# Side-chain swaps in a minibinder against a putative pre-16S rRNA nuclease

The target is a bacterial putative pre-16S rRNA nuclease. Its site combines hydrophobic strand residues with a loop and part of a helix, and is bordered by acidic side chains.

Target sequence: MPSPNKNMAQIKQKNQQEENTPGTFLGVDFGKSKIGLAIADEETKIAFSFDTLKNDGEFWKNIKEICKCEGVRMIIVGTPSYDINRDGAEAAGKFAEKMEKETGIGVELEDEMFTTKMAQAGLRERGSKNVSAIDDSAAARIILQSWLDRLG

Starting binder sequence: PPVPLAEIIEFLQAAIEAGLTEAEMMAAWRERYPDDPARLFELLFRRLRRIYNYHRRKAGLPPLQ

Here is the predicted structure of the unmutated complex.
């Protein structure tokens, strides 16, 4: 007799296939005062800067609206390496847990050590002054793109 | 040589900022990049337009078409 978990997984896969709609991924650069957001579609796997929100009491309302409107199906939260910044890694982990509870969307963590260096280098190459106004959003894009590049 | 992704993104952003419809963007795209696949440009343009429209809604502006 097949297990109930196996049957539920098959039903879940069929429902996703019935919509026949590519999924949307949200990248998140968590910070104490600001939270950077990036977005990508599964079919293109190309990340774009989306917005930078204040990390305040309105954040959870705003992020739920964004996830609903854009049809987000997976959230990727950047995290520093635990061995380098334990407090930051623990904060990112707790943020990811709350994100999953508030949105109902699966959340994965992506190590920021490599991506942070690439985001800063990319910003400098593009004539940095206008880009620095969106630094948190640019970092979110690099986090999401790094995760996308590792798929497959 | 293939067109760099950054150049493609700059083209699409310029089209959105100029207020081009998807049809006008596709016509300009085909003139400049005649051999590139239309599907990728279509999807990237639609994603970028959604991002612009998200910010327009926050600013109280009507969406681009």
């Amino acid at each position: 007799m097949p297990s109930p978990n196996k049957n539920m997984a098959q039903i879940k896969q069929k429902n996703q296939q019935e919509e026949n709609t590519p999924g949307t991924f949200l990248g998140v650069d968590f910070g104490k005062s600001k939270i950077g957001l990036a977005i990508a579609d599964e079919e293109t796997k190309i990340a774009f800067s989306f917005d930078t929100l204040k990390n305040d009491g309105e954040f959870w309302k705003n992020i739920k609206e964004i996830c609903k409107c854009e049809g987000v199906r997976m959230i990727i939260v950047g995290t520093p390496s635990y061995d380098i910044n334990r407090d930051g890694a623990e904060a990112a982990g707790k943020f990811a847990e709350k994100m999953e509870k508030e949105t109902g969307i699966g959340v994965e963590l992506e190590d920021e050590m490599f991506t942070t260096k690439m985001a800063q280098a990319g910003l400098r190459e593009r004539g940095s002054k206008n880009v620095s106004a969106i630094d948190d959003s640019a970092a979110a894009r690099i986090i999401l793109q790094s995760w996308l590049d590792r798929l497959g | 040589p293939p067109v760099p992704l950054a150049e493609i993104i700059e083209f699409l952003q310029a089209a959105i900022e100029a207020g081009l419809t998807e049809a006008e963007m596709m016509a300009a795209w085909r003139e400049r990049y005649p051999d590139d696949p239309a599907r990728l440009f279509e999807l990237l343009f639609r994603r970028l337009r959604r991002i612009y429209n998200y910010h327009r809604r926050k600013a109280g502006l009507p969406p681009l078409q």

The 65-residue binder lays its third helix across target Ile39, Phe48 and Phe50, with its first helix alongside. All structures and outcomes here are computed predictions, plausible but untested by experiment. Each trial is compared with the working design, the best variant up to that point.

## Trial 1: I9L + Y54F

Binder Ile9 rests on target Phe48, while binder Tyr54 touches target Phe50, Asp51 and Ile66 and hydrogen-bonds to Asp51. The modelled interaction gets stronger, and both swaps enter the working design. Leu9 additionally reaches target Val131, whereas Phe54 gives up the hydrogen bond and Ile66. Added hydrophobic contact may outweigh these losses, but neither swap is tested alone.

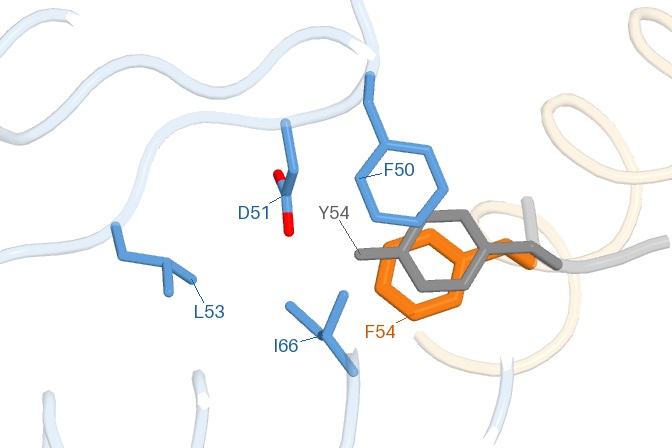
Y54F near target Phe50, Asp51 and Ile66, with the old side chain gray, the new one orange and target residues blue. The close-ups each come from a single predicted structure, whose polar contacts are dashed; the discussion ignores those that don't recur across predictions.

## Trial 2: R47T + F54L

Binder Arg47 lies across target Ile39 and Phe48 and forms salt bridges with Asp41 and Glu70; binder Phe54 touches target Phe50 and Asp51. The pair weakens the modelled interaction and is dropped. Both replacements keep their packing partners, but the salt bridges disappear, as does binder Arg50's hydrogen bond to the target Cys69 backbone. Lost charge pairing is a likely cause.

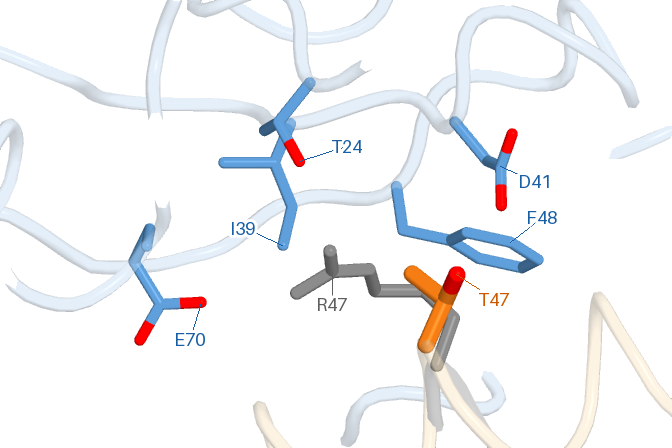
R47T beside target Ile39, Asp41, Phe48 and Glu70.

## Trial 3: L5Q + L40F

Binder Leu5 and Leu40 cover target loop residues Ile46 and Thr44, respectively. The modelled interaction becomes far weaker, so both leucines stay. Gln5 gains a hydrogen bond to target Gln145 and Phe40 reaches Ile46, but the binder shifts. Extra polarity or bulk may fit poorly against this loop.

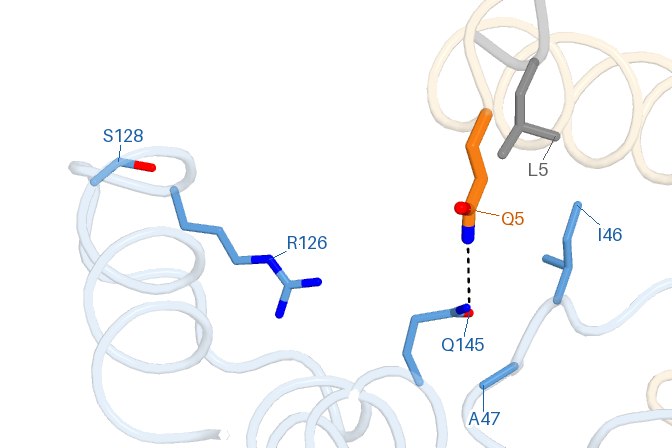
L5Q near target Ile46 and Gln145.

## Trial 4: Q13I + F54P

Binder Gln13 touches target Val131, and binder Phe54 meets target Phe50 and Asp51. A weaker modelled interaction rules this pair out. Ile13 only grazes target Ser128, Pro54 has no lasting contact, and binder Lys58 loses its salt bridge to Asp51. Proline, lacking a backbone amide hydrogen, may also distort the third helix.

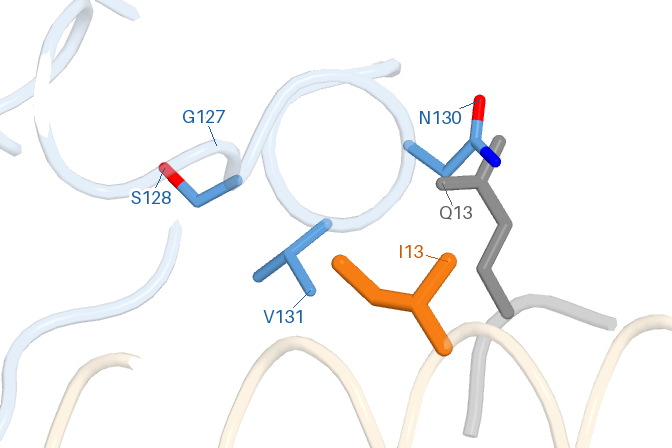
Q13I beside target Ser128 and Val131.

## Trial 5: A6Y + L43V

Binder Ala6 has no regular target partner, while Leu43 leans on target Glu43 and Thr44. The modelled interaction gets weaker, and neither swap is kept. Tyr6 finds no partner either, and Val43 trades Glu43 for target Asp41. Valine's shorter reach and lower helix preference could contribute.

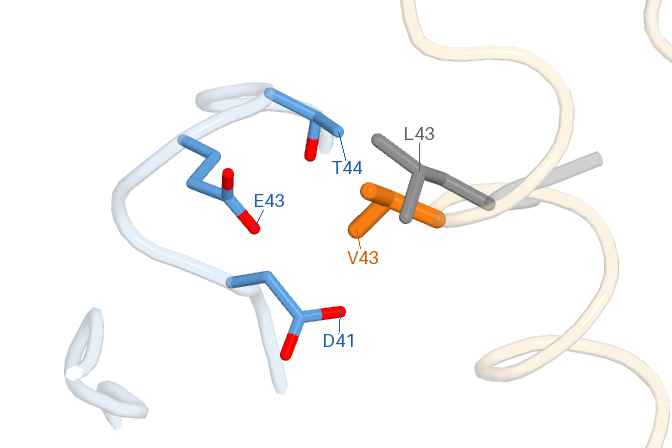
L43V with target Asp41, Glu43 and Thr44.

## Trial 6: L44F + F54I

Binder Leu44 sits among target Thr44, Ile46 and Phe48, and binder Phe54 lies against target Phe50 and Asp51. These swaps greatly weaken the modelled interaction and are discarded. The binder can no longer be placed reliably, so its new contacts are unknown. Crowding at binder position 44 and loss of the ring at 54 are possible causes.

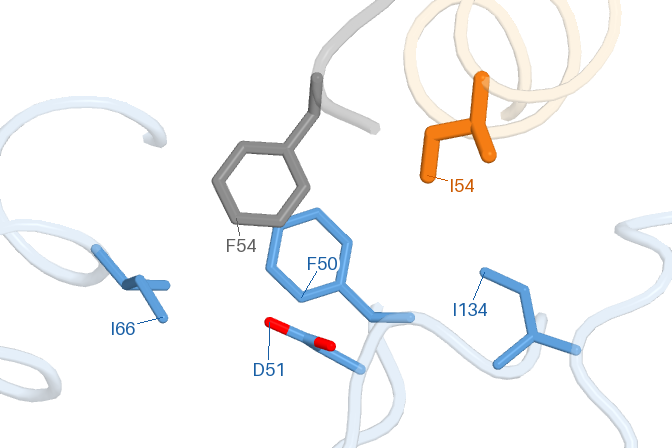
F54I, overlaid on the working design's pose, near target Phe50, Asp51 and Ile66.

## Trial 7: L48F + I51N

Binder Leu48 contacts target Phe48 and Val131, while binder Ile51 covers target Ile39, Phe48 and Phe50. The modelled interaction is far weaker, and the working design stands. No dependable arrangement of the complex emerges. Asparagine may be too polar for this hydrophobic patch, or phenylalanine too large.

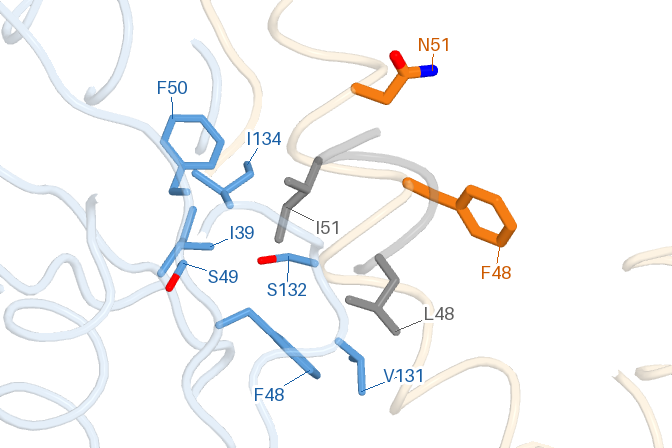
L48F + I51N, overlaid on the working design's pose, near target Ile39, Phe48, Phe50 and Val131.

## Trial 8: R39H + R47H

Binder Arg39 pairs with target Glu43, and binder Arg47 with target Asp41 and Glu70. With histidines, the modelled interaction gets much weaker, so the arginines remain. The binder's placement is uncertain, but histidine, being shorter and mostly neutral, probably cannot sustain these salt bridges.

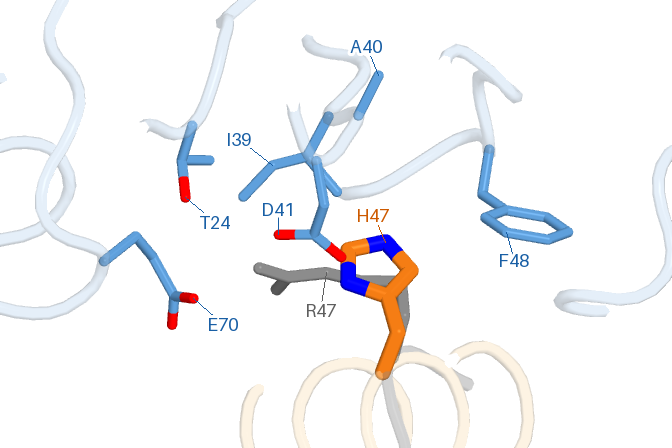
R47H, overlaid on the working design's pose, near target Asp41, Phe48 and Glu70.

## Trial 9: L5K + L43S

Binder Leu5 touches target Ile46, and binder Leu43 touches target Glu43 and Thr44. The modelled interaction weakens, and the pair is set aside. Lys5 still meets Ile46, and Ser43 hydrogen-bonds to Glu43 but leaves Thr44. The binder moves, and its Arg39 loses the Glu43 salt bridge. The new hydrogen bond apparently cannot offset these losses.

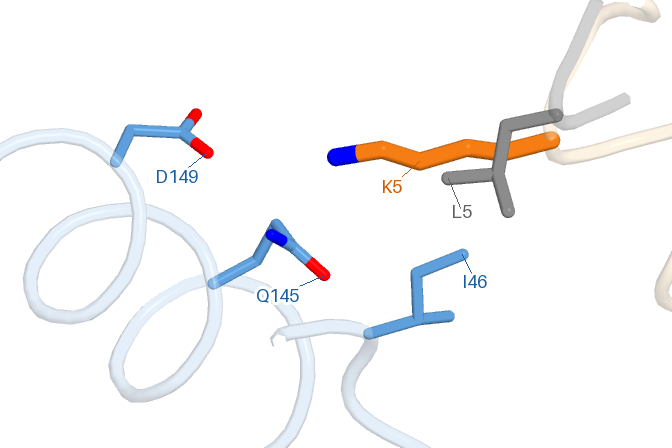
L5K near target Ile46, Gln145 and Asp149, with the previous binder overlaid on the new pose.

## Trial 10: R39W + R50Q

Binder Arg39 forms a salt bridge with target Glu43; binder Arg50 forms one with target Glu70 and hydrogen-bonds to the Cys69 backbone. The result is a weaker modelled interaction, and neither swap carries forward. Neither replacement holds a target contact, and the binder shifts, its Leu40 and Leu44 leaving target Thr44. A new salt bridge from binder Glu10 to target Arg126 seems insufficient compensation.

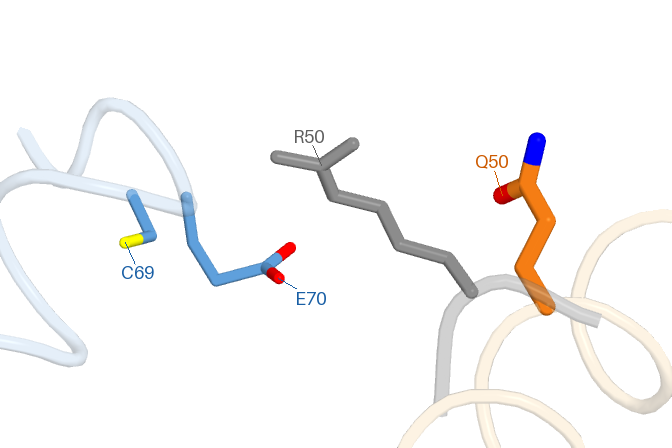
R50Q beside target Cys69 and Glu70.

## Trial 11: R47H + K58Y

Binder Arg47 bridges target Asp41 and Glu70, while binder Lys58 pairs with target Asp51. The modelled interaction weakens sharply, leaving the working design unchanged. The variant has no trustworthy placement from which to read contacts. As in trial 8, removing positive charges opposite acidic residues is a plausible explanation.

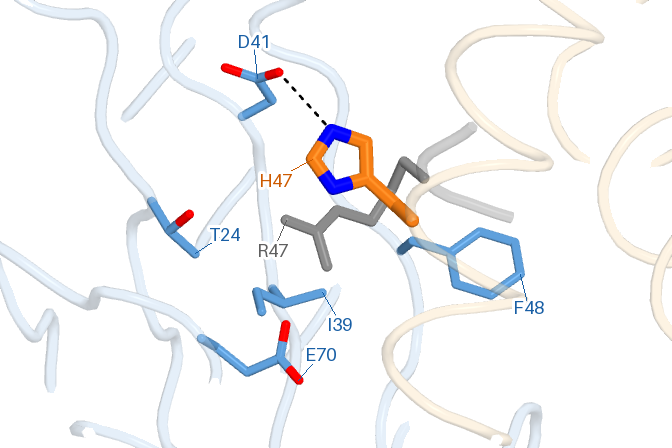
R47H near target Ile39, Asp41, Phe48 and Glu70.

## Trial 12: F54Y + Q65N

Binder Phe54 rests on target Phe50 and Asp51, and the binder's terminal Gln65 has no consistent contact. The modelled interaction is about the same, and the pair is not adopted. Tyr54 regains target Ile66 and the Asp51 hydrogen bond, but the binder shifts and its Arg50 loses packing against target Glu70. These effects may cancel.

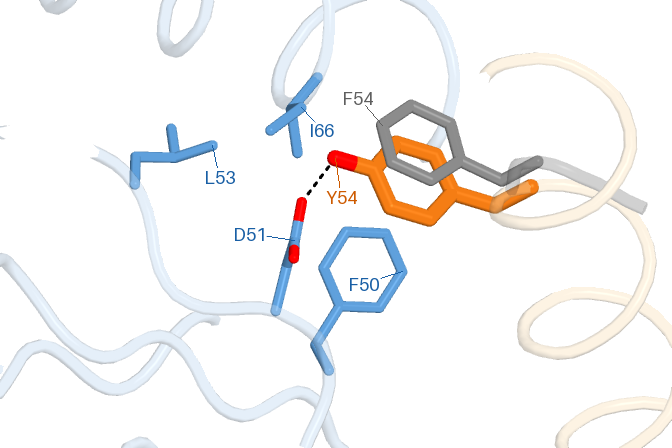
F54Y beside target Phe50, Asp51 and Ile66.

## Trial 13: L12A + F54Y

Binder Leu12, in the first helix, makes no sustained target contact, while Phe54 meets target Phe50 and Asp51. The modelled interaction gets stronger, and this variant becomes the working design. Tyr54 again reaches target Ile66 and hydrogen-bonds to Asp51, while Ala12 stays off the interface. Comparison with trial 12 suggests that Ala12 contributes, perhaps by altering how the binder's helices settle, although it is not tested alone.

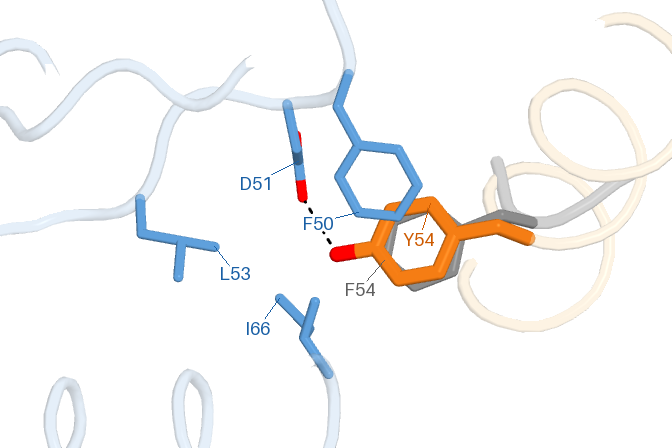
F54Y with target Phe50, Asp51, Leu53 and Ile66.

## Trial 14: L9I + M25A

Binder Leu9 lies against target Phe48; binder Met25, in the second helix, has no regular target partner. Together the swaps strengthen the modelled interaction, and both are kept. Ile9 retains Phe48 and Ala25 adds no contact, so the contacts do not explain the gain.

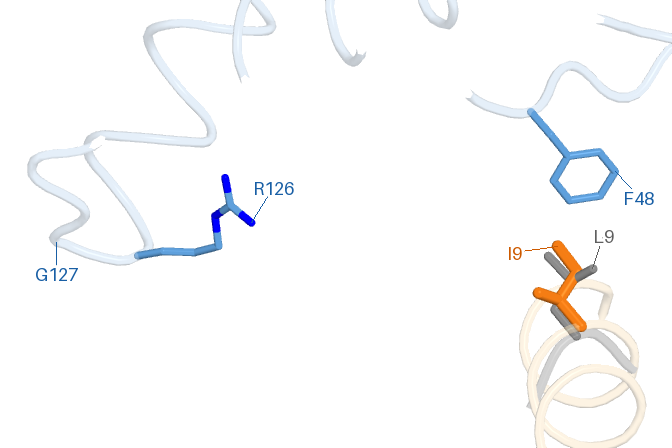
L9I near target Phe48, Arg126 and Gly127.

## Trial 15: R47F + I51V

Binder Arg47 and Ile51 both cover target Ile39 and Phe48. Arg47 also pairs with target Asp41 and Glu70, and Ile51 reaches target Phe50. The modelled interaction gets weaker, and the swaps are dropped. Phe47 packs broadly but forms no salt bridges, and Val51 keeps only Phe50. Binder Arg50 changes hydrogen-bond partners and binder Arg57 pairs with Glu70, apparently without making up for the lost charge and coverage.

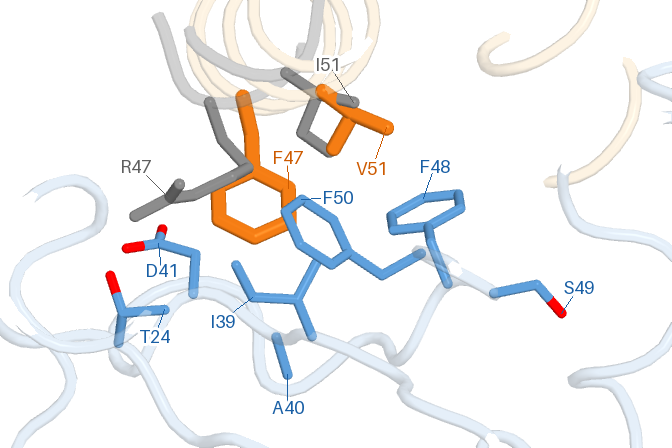
R47F + I51V beside target Ile39, Asp41, Phe48 and Phe50.

## Trial 16: A23D + W29Y

Binder Ala23 and Trp29 sit in the second helix without lasting target contacts. The modelled interaction is essentially unchanged, and the working design is retained. Neither replacement engages the target, which probably explains the tolerance.

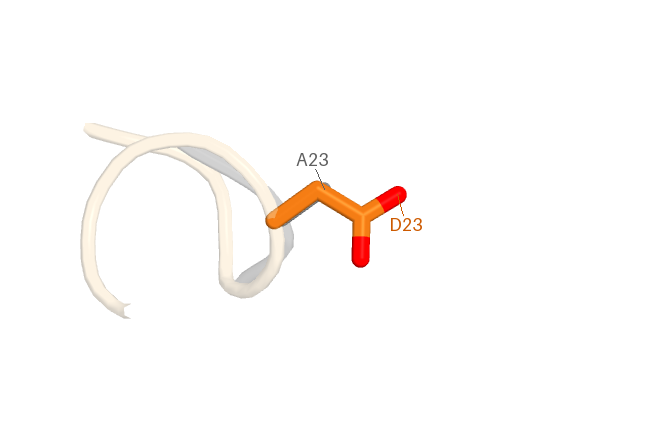
A23D, with no target residue near enough to draw.

## Final design

The best design is the variant from trial 14: PPVPLAEIIEFAQAAIEAGLTEAEAMAAWRERYPDDPARLFELLFRRLRRIYNYHRRKAGLPPLQ

Its modelled interaction is far stronger than the starting binder's, and its interface is predicted with confidence. Because positions 9 and 54 return to their starting residues, the net change is L12A + M25A. Neither alanine steadily touches the target, which suggests an indirect effect through the binder's own fold.

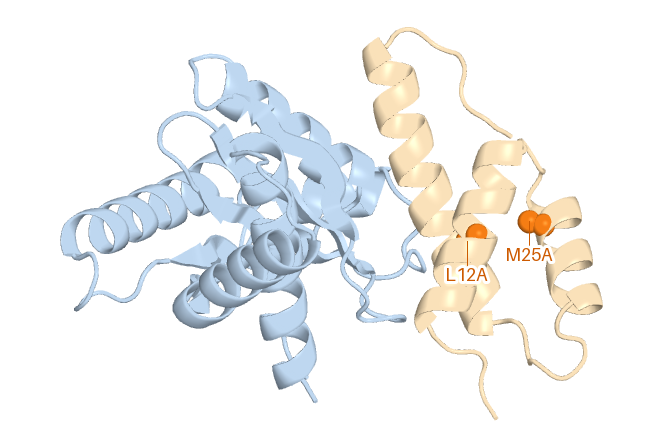
The final complex, with the target pale blue, the binder pale orange and side chains that differ from the start as orange spheres.

## What this target wants from a binder

The predictions favor a helix with an aliphatic center. Binder Leu44, Leu48 and Ile51, helped by Ile9, cover the patch around target Ile39, Phe48 and Phe50, while binder Leu5, Leu40 and Leu43 cover the adjoining loop. Binder position 54 does best with an aromatic ring, either tyrosine or phenylalanine.

They also favor long, positive side chains along the acidic border: binder Arg39 for target Glu43, Arg47 for Asp41 and Glu70, Arg50 for Glu70, and Lys58 for Asp51. Away from the interface, the alanine pair at binder positions 12 and 25 is preferred.

Although paired swaps leave individual effects uncertain, the predictions disfavor removing those charges, replacing the leucines and isoleucine at binder positions 5, 40, 43, 44, 48 and 51 with polar, smaller or aromatic residues, and putting proline in the contact helix.